Researcher: The starting design is an 82-residue minibinder against an LPD7 domain-containing protein from Campylobacter jejuni.

Target: MYQNIKHDFSNYYFDKEKKEFFNRKLDFKVQDNGDSIALNSKNSQNMSEKVSLMLKMAMAKGWDLDNLNIKGSDKFKAEYYKQIAEIQKNKIKELENDLKAKEQKNNE

Starting design: MDEELIEEVREILDEMDAKLEEGFAELRNGGNLPPRLMMALAKRLGYTMKNLRLMRMVLKNAEEGKEIEEEEDTAEPEPENQ

The predicted pose of the binder on its target:
């Protein structure tokens, strides 16, 4: 399930029994609880990497990133919505490219 | 929330508002679009509007207070809501 994540992140240890990533360098954990993904960290530093990992785990679980319920600190929520906004921006750009391809085909 | 982060988030919100207006214009003119693409565009615009509203609430709370939430930072799928 998480093989691609482990490939991309050399500073992480993954505990198979807990379904938990531990970042040794930045000292935070992200655990897959089955029905939720939880960040365990003592500080709000590196929130971008923490949220990025959580979103990659959600994608690996097959969750719809457009239908996630989040809870937590304001910094966590702001970073989450920032990264979701970038994903939505890219998806809109892909749809625009698809629309341009359809218009070109119609003009043949 | 840091003032610099708040400003960065506002800039992203403004950019997404502009993208939404472009998308709605395409939807209004979308008599030529395949139905599947029309539905995908409308779905993304709808979720983007929802997320913008939630993000504005986060910003408003940060600007008004020093509230520290005790809840764990979590993400979970929303239940089917309709």
């Amino acid at each position: 399930m998480y093989q691609n994540i482990k490939h991309d992140f050399s500073n992480y240890y993954f505990d198979k029994e807990k379904k938990e990533f531990f970042n040794r360098k930045l000292d935070f954990k992200v655990q897959d609880n089955g029905d939720s993904i939880a960040l365990n960290s003592k500080n709000s530093q590196n929130m971008s990497e923490k949220v990025s990992l959580m979103l990659k785990m959600a994608m690996a679980k097959g969750w719809d990133l457009d239908n996630l319920n989040i809870k937590g600190s304001d910094k966590f929520k702001a970073e989450y919505y920032k990264q979701i906004a970038e994903i939505q921006k890219n998806k809109i750009k892909e749809l625009e490219n698809d629309l341009k391809a359809k218009e070109q085909k119609n003009n043949e | 929330m840091d003032e610099e982060l708040i400003e960065e988030v506002r800039e992203i919100l403004d950019e997404m508002d502009a993208k939404l207006e472009e998308g709605f214009a395409e939807l209004r003119n979308g008599g030529n679009l395949p139905p599947r693409l029309m539905m995908a565009l409308a779905k993304r615009l709808g979720y983007t509007m929802k997320n913008l509203r939630l993000m504005r609430m986060v910003l408003k709370n940060a600007e008004e207070g020093k509230e520290i939430e005790e809840e764990e930072d979590t993400a979970e799928p929303e239940p089917e809501n309709q």

How does it sit on the target?

Modeller: It has no reliable placement, so its contacts cannot be assigned. All structures and binding effects here are computed, and none has been measured.

Researcher: What does M55W/E72W do to the binder?

Modeller: Predicted binding is reduced. Bulky tryptophans replace a methionine in the second helix and a loop glutamate, but neither design docks convincingly, so contacts cannot say why.

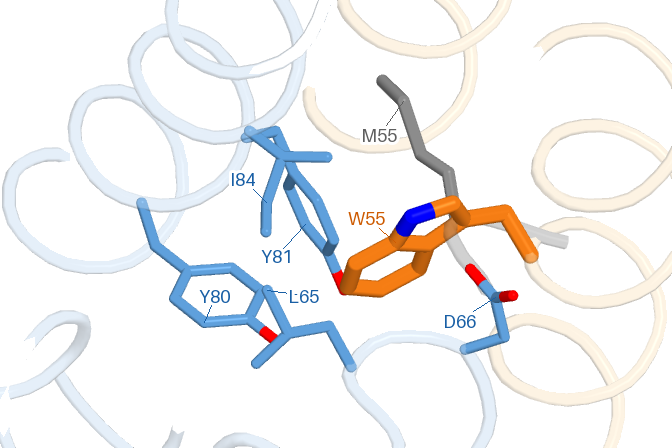
M55W near target Tyr80, Tyr81 and Ile84, with the old binder laid onto the new pose (old side chain gray, new orange, target blue). The close-ups each come from a single predicted structure, whose polar contacts are dashed; the text follows the consensus of the predictions, so the two can differ.

Researcher: And L33M/T74E, also from the start?

Modeller: That mutant underperforms in silico. Loop position 33 stays hydrophobic and strand position 74 gains a negative charge, with the binder's placement still uncertain.

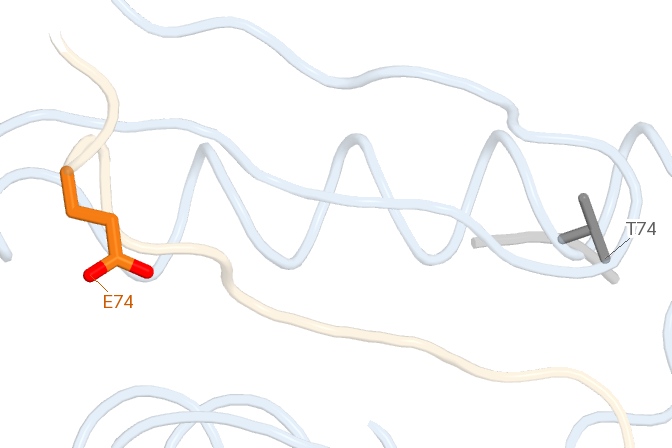
T74E, with the old binder laid onto the new pose and no target residue close enough to draw.

Researcher: What about T74Q alone?

Modeller: Predicted affinity decreases relative to the start. Glutamine is neutral like threonine, but longer and without its strand-favoring branch. There is no dependable interface to interpret.

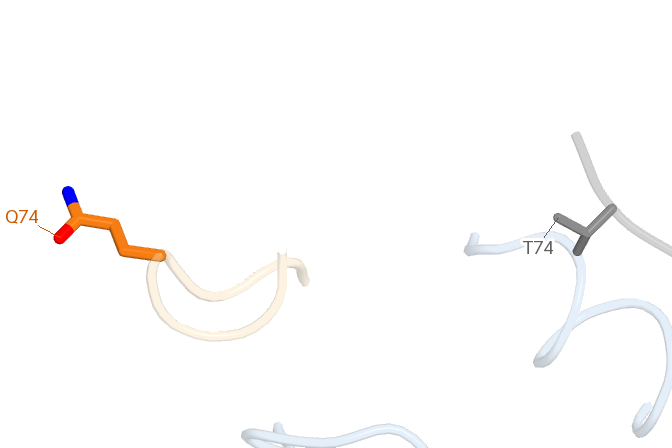
T74Q, with the old binder overlaid on the new pose and no target residue within drawing range.

Researcher: How does E78S fare?

Modeller: It underperforms the start in silico. Serine removes a negative charge from the binder's tail, but the placement remains unresolved. The start is still the best design so far.

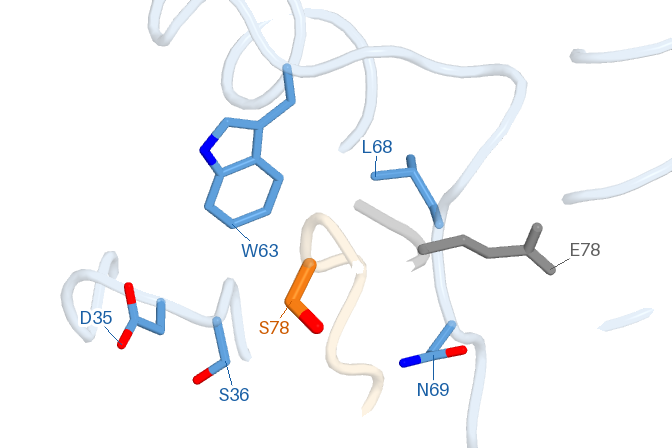
E78S near target Trp63, Leu68 and Asn69, with the old binder overlaid on the new pose.

Researcher: What happens with R44Q/E78N?

Modeller: Predicted binding is greatly improved, making this the best design so far. The binder now takes a defined position. Gln44, in its second helix, hydrogen-bonds to target Asp66 and lies against target Lys91 and Leu95. Its tail residue Asn78 rests against target Asn67, joined by a hydrogen bond between their backbones.

Arginine may have been repelled by target Lys91, whereas a neutral amide can sit between that lysine and the aspartate. The mutations come together, though, so this mutant cannot divide the credit. Both carry forward.

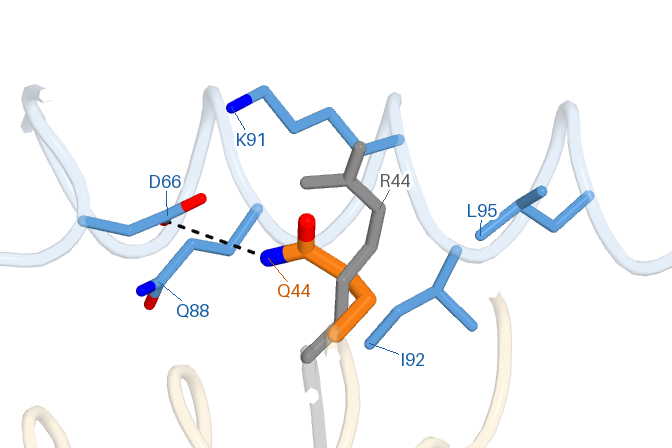
R44Q with target Asp66, Lys91 and Leu95.

Researcher: On that background, what does E8D do?

Modeller: Predicted binding is essentially unchanged, and Glu8 stays. Either acid at this site in the binder's first helix touches target Lys82 and forms a salt bridge with it, so the shorter reach appears sufficient.

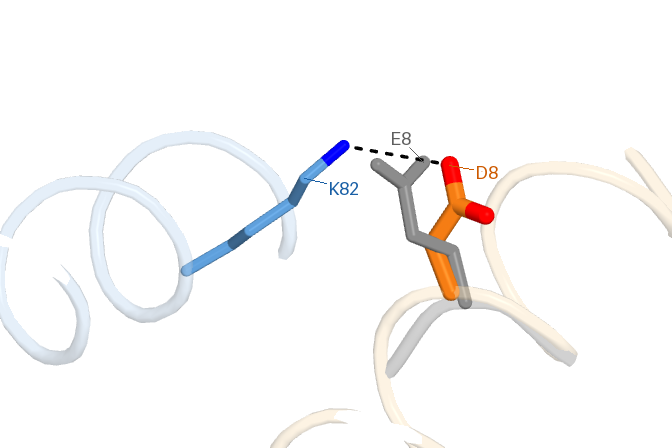
E8D with target Lys82.

Researcher: And T74Q in this setting?

Modeller: Predicted affinity holds about level, so Thr74 is retained. Both residues touch target Ala38 and make a backbone hydrogen bond with target Lys71. Glutamine also leans against that lysine, but the backbone pairing, available to either residue, probably matters more.

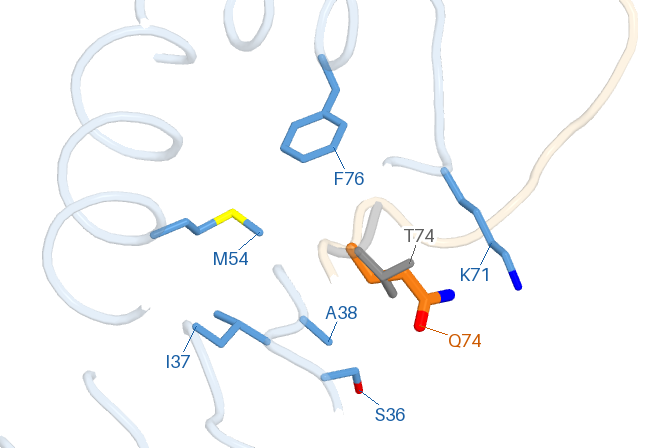
T74Q with target Ala38 and Lys71.

Researcher: What comes of K50S/L52H?

Modeller: The pair is predicted to destabilize the complex severely and is dropped. Beforehand, Lys50 and Leu52 in the binder's second helix only graze target Asn67 and Ala85, respectively. Afterwards, the binder has no reliable placement.

Such light contacts do not explain the loss. Serine may weaken the helix, or histidine may disturb hydrophobic packing within the binder, but neither mutation is isolated.

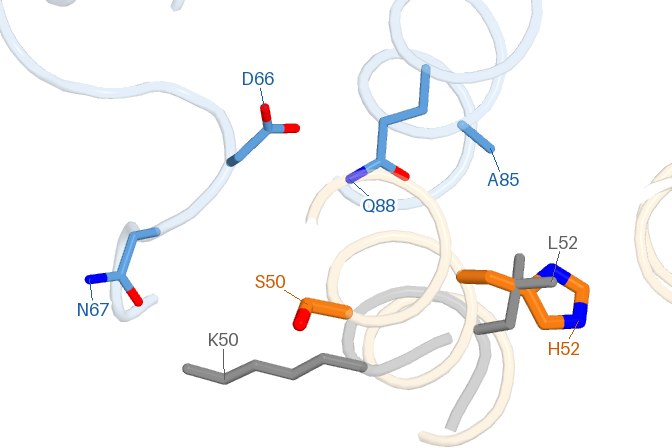
K50S/L52H near target Asn67 and Ala85, with the mutant laid onto the earlier design's pose.

Researcher: How about L33A/Y47N?

Modeller: It performs about the same in silico and is not kept. Binder Leu33, in a loop, lies against target Leu99 and Glu103, while alanine only brushes those and Asn106. In the second helix, Asn47 preserves the tyrosine's contact with target Asp66 and its backbone hydrogen bond to target Gln88. Neither large side chain seems essential.

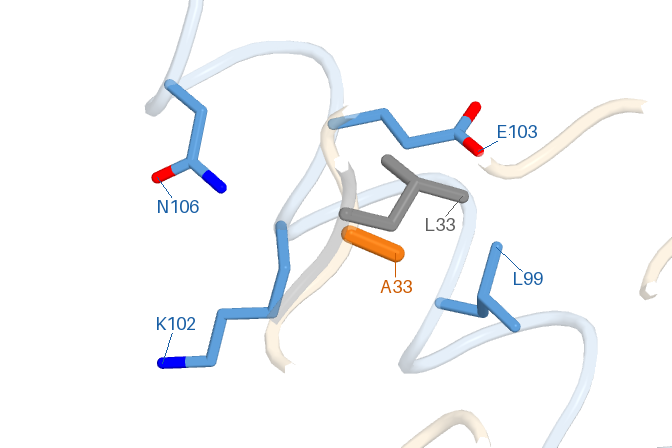
L33A with target Leu99, Glu103 and Asn106.

Researcher: What does M55L do?

Modeller: Predicted affinity increases, and this becomes the best design so far. Met55 in the binder's second helix touches target Tyr81, whereas leucine meets both Tyr81 and Ala78. Its compact, branched shape plausibly fits this hydrophobic patch more closely. Tryptophan may have been too large, although that mutant had a second mutation and a different background.

Elsewhere, binder Gln44 gains a hydrogen bond to target Lys91, while some contacts near the binder's N-terminus are lost, so the effect may not be purely local.

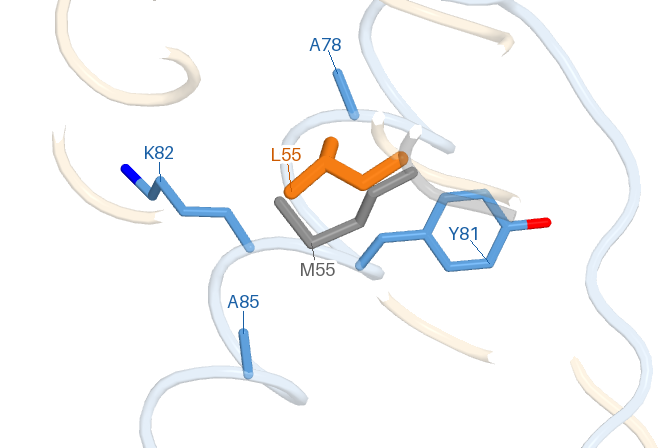
M55L with target Ala78 and Tyr81.

Researcher: With Leu55 carried forward, what about A40M?

Modeller: There is no appreciable change in predicted binding, so Ala40 remains. In the binder's second helix, alanine scarcely reaches target Leu95, and methionine settles against it. The added hydrophobic contact brings no evident advantage.

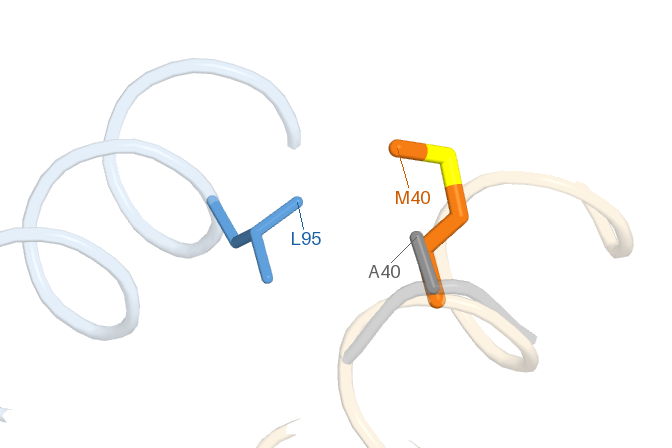
A40M with target Leu95.

Researcher: And I68A?

Modeller: It roughly ties the best design so far in silico and is set aside. This binder loop residue skims target Asp74 as isoleucine, and Ser73 and Asp74 as alanine. There seems to be little packing to lose beside that polar surface.

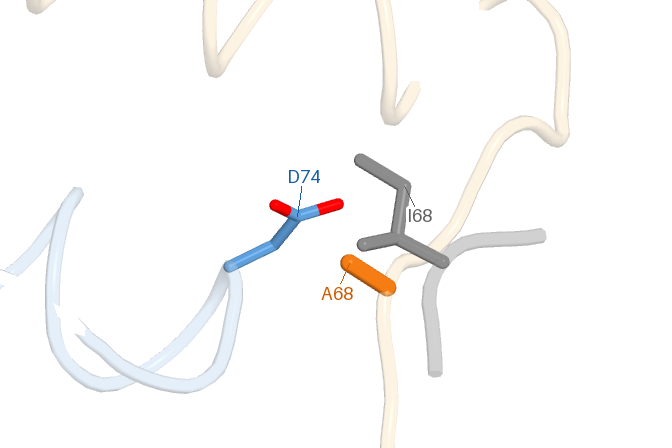
I68A with target Asp74.

Researcher: How does E71D/N78E compare?

Modeller: Predicted affinity is about the same, and neither mutation is adopted. The binder's loop residue Glu71 lightly touches target Lys71, Gly72 and Ser73, while aspartate has no lasting contact. Binder Glu78 keeps the backbone bond with target Asn67 and extends to Leu68 and Asn69.

Glutamate is the starting residue at 78, so its harmless return suggests that R44Q supplied most of the earlier gain, though the accompanying E71D leaves some doubt.

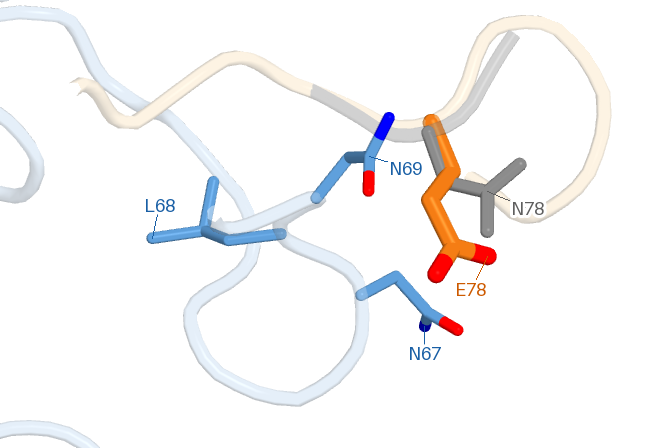
N78E with target Asn67, Leu68 and Asn69.

Researcher: What is the effect of D73F?

Modeller: The complex is predicted to be about as stable, so Asp73 stays. Both versions of this binder loop residue pair with the backbone of target Leu39 and touch Leu39 and Phe76. Phenylalanine gives up a hydrogen bond to the backbone of target Ser73 and instead lies against Gly72 and Ser73. The loss and gain may cancel.

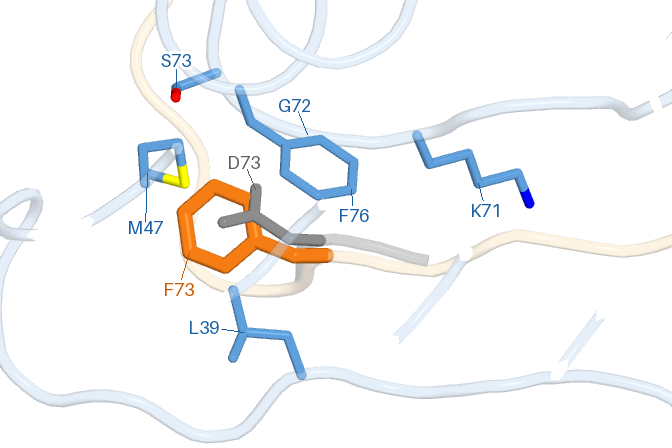
D73F with target Leu39, Gly72, Ser73 and Phe76.

Researcher: And Q44F?

Modeller: Predicted binding is sharply reduced, so the binder keeps Gln44. Glutamine hydrogen-bonds to target Asp66 and Lys91 and touches Leu95. Phenylalanine makes neither bond and sits against target Gln88, Lys91 and Ile92. Binder Leu33 also loses contact with target Leu99 and Glu103.

The site appears to favor a neutral side chain that both donates and accepts hydrogen bonds. Phenylalanine does neither, and the original arginine is a positively charged donor.

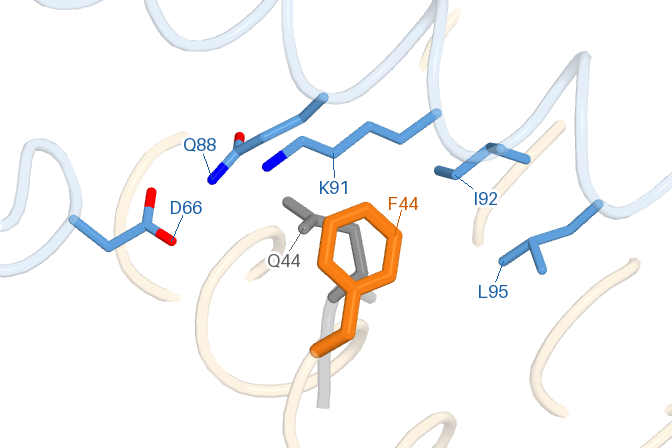
Q44F with target Asp66, Gln88, Lys91, Ile92 and Leu95.

Researcher: What does E76Y give?

Modeller: Much the same predicted affinity, and it is not carried forward. In the binder's strand, both residues touch target Ser36 and pair with the backbone of Asn69. Tyrosine also spreads over target Asn69, Ile70 and Lys71, but the preserved backbone bond may be what counts.

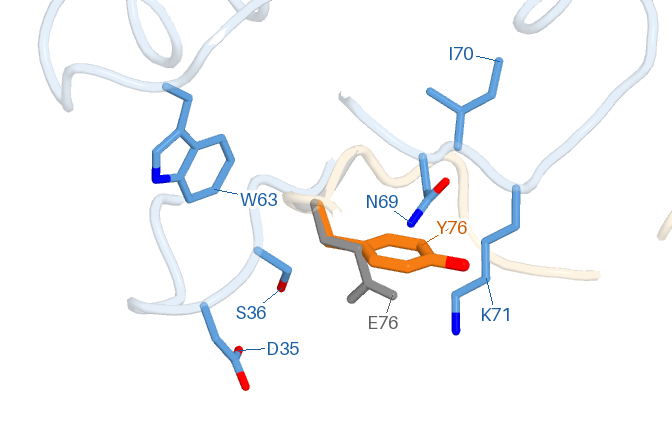
E76Y with target Ser36, Asn69, Ile70 and Lys71.

Researcher: And N78M?

Modeller: Predicted binding is effectively unchanged, leaving Asn78 in the binder's tail. Methionine retains the contact and backbone bond with target Asn67 and adds contact with Leu68 and Asn69. Amide, acidic and hydrophobic side chains all fare similarly here in the docked binder, consistent with a backbone role.

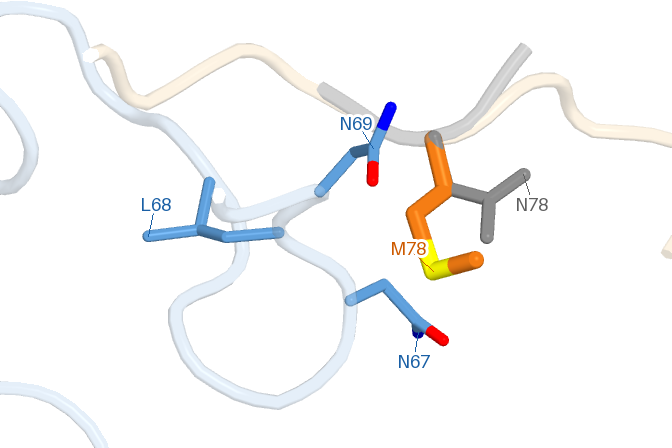
N78M with target Asn67, Leu68 and Asn69.

Researcher: Which design is best overall?

Modeller: The one carrying R44Q/M55L/E78N. It far outperforms the start in silico, and its interface is confidently predicted.

Final design: MDEELIEEVREILDEMDAKLEEGFAELRNGGNLPPRLMMALAKQLGYTMKNLRLLRMVLKNAEEGKEIEEEEDTAEPNPENQ

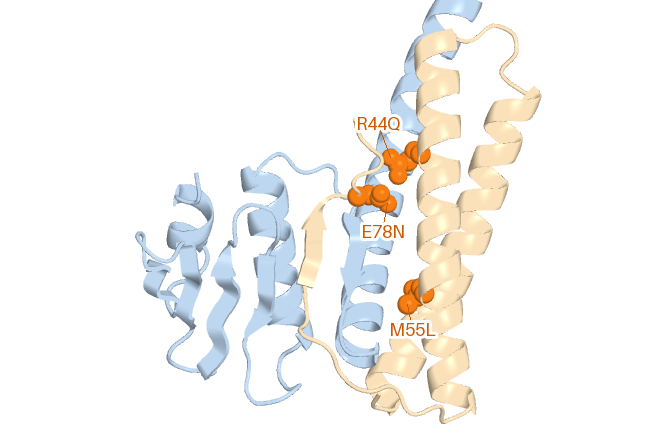
The final complex, with the target pale blue, the binder pale orange and the R44Q/M55L/E78N side chains as orange spheres.

Researcher: So what does this target want from a binder?

Modeller: The predictions favor a helix laid along the target's long helix, with hydrophobic groups flanking a polar middle. Binder Leu54, Leu55 and Val58 gather around target Tyr81, with leucine preferred to methionine at 55, while binder Leu37, Met38 and Leu41 cover target Leu99. Between them, neutral amides fit: binder Gln44 links target Asp66 and Lys91, and binder Asn51 hydrogen-bonds to target Gln88 and the Tyr81 backbone.

The binder's first helix adds salt bridges from Glu8, Glu15 and Lys19 to target Lys82, Lys89 and Glu96, respectively. Binder residues 73 to 78 make backbone bonds with target Ile37, Leu39, Asn67, Asn69 and Lys71, and the positions varied there tolerate quite different side chains once the binder is docked.

The predictions argue against phenylalanine, and probably arginine, at binder position 44, and against combining Ser50 with His52. Larger side chains at 40, 73, 76 or 78 add contact without improving predicted binding.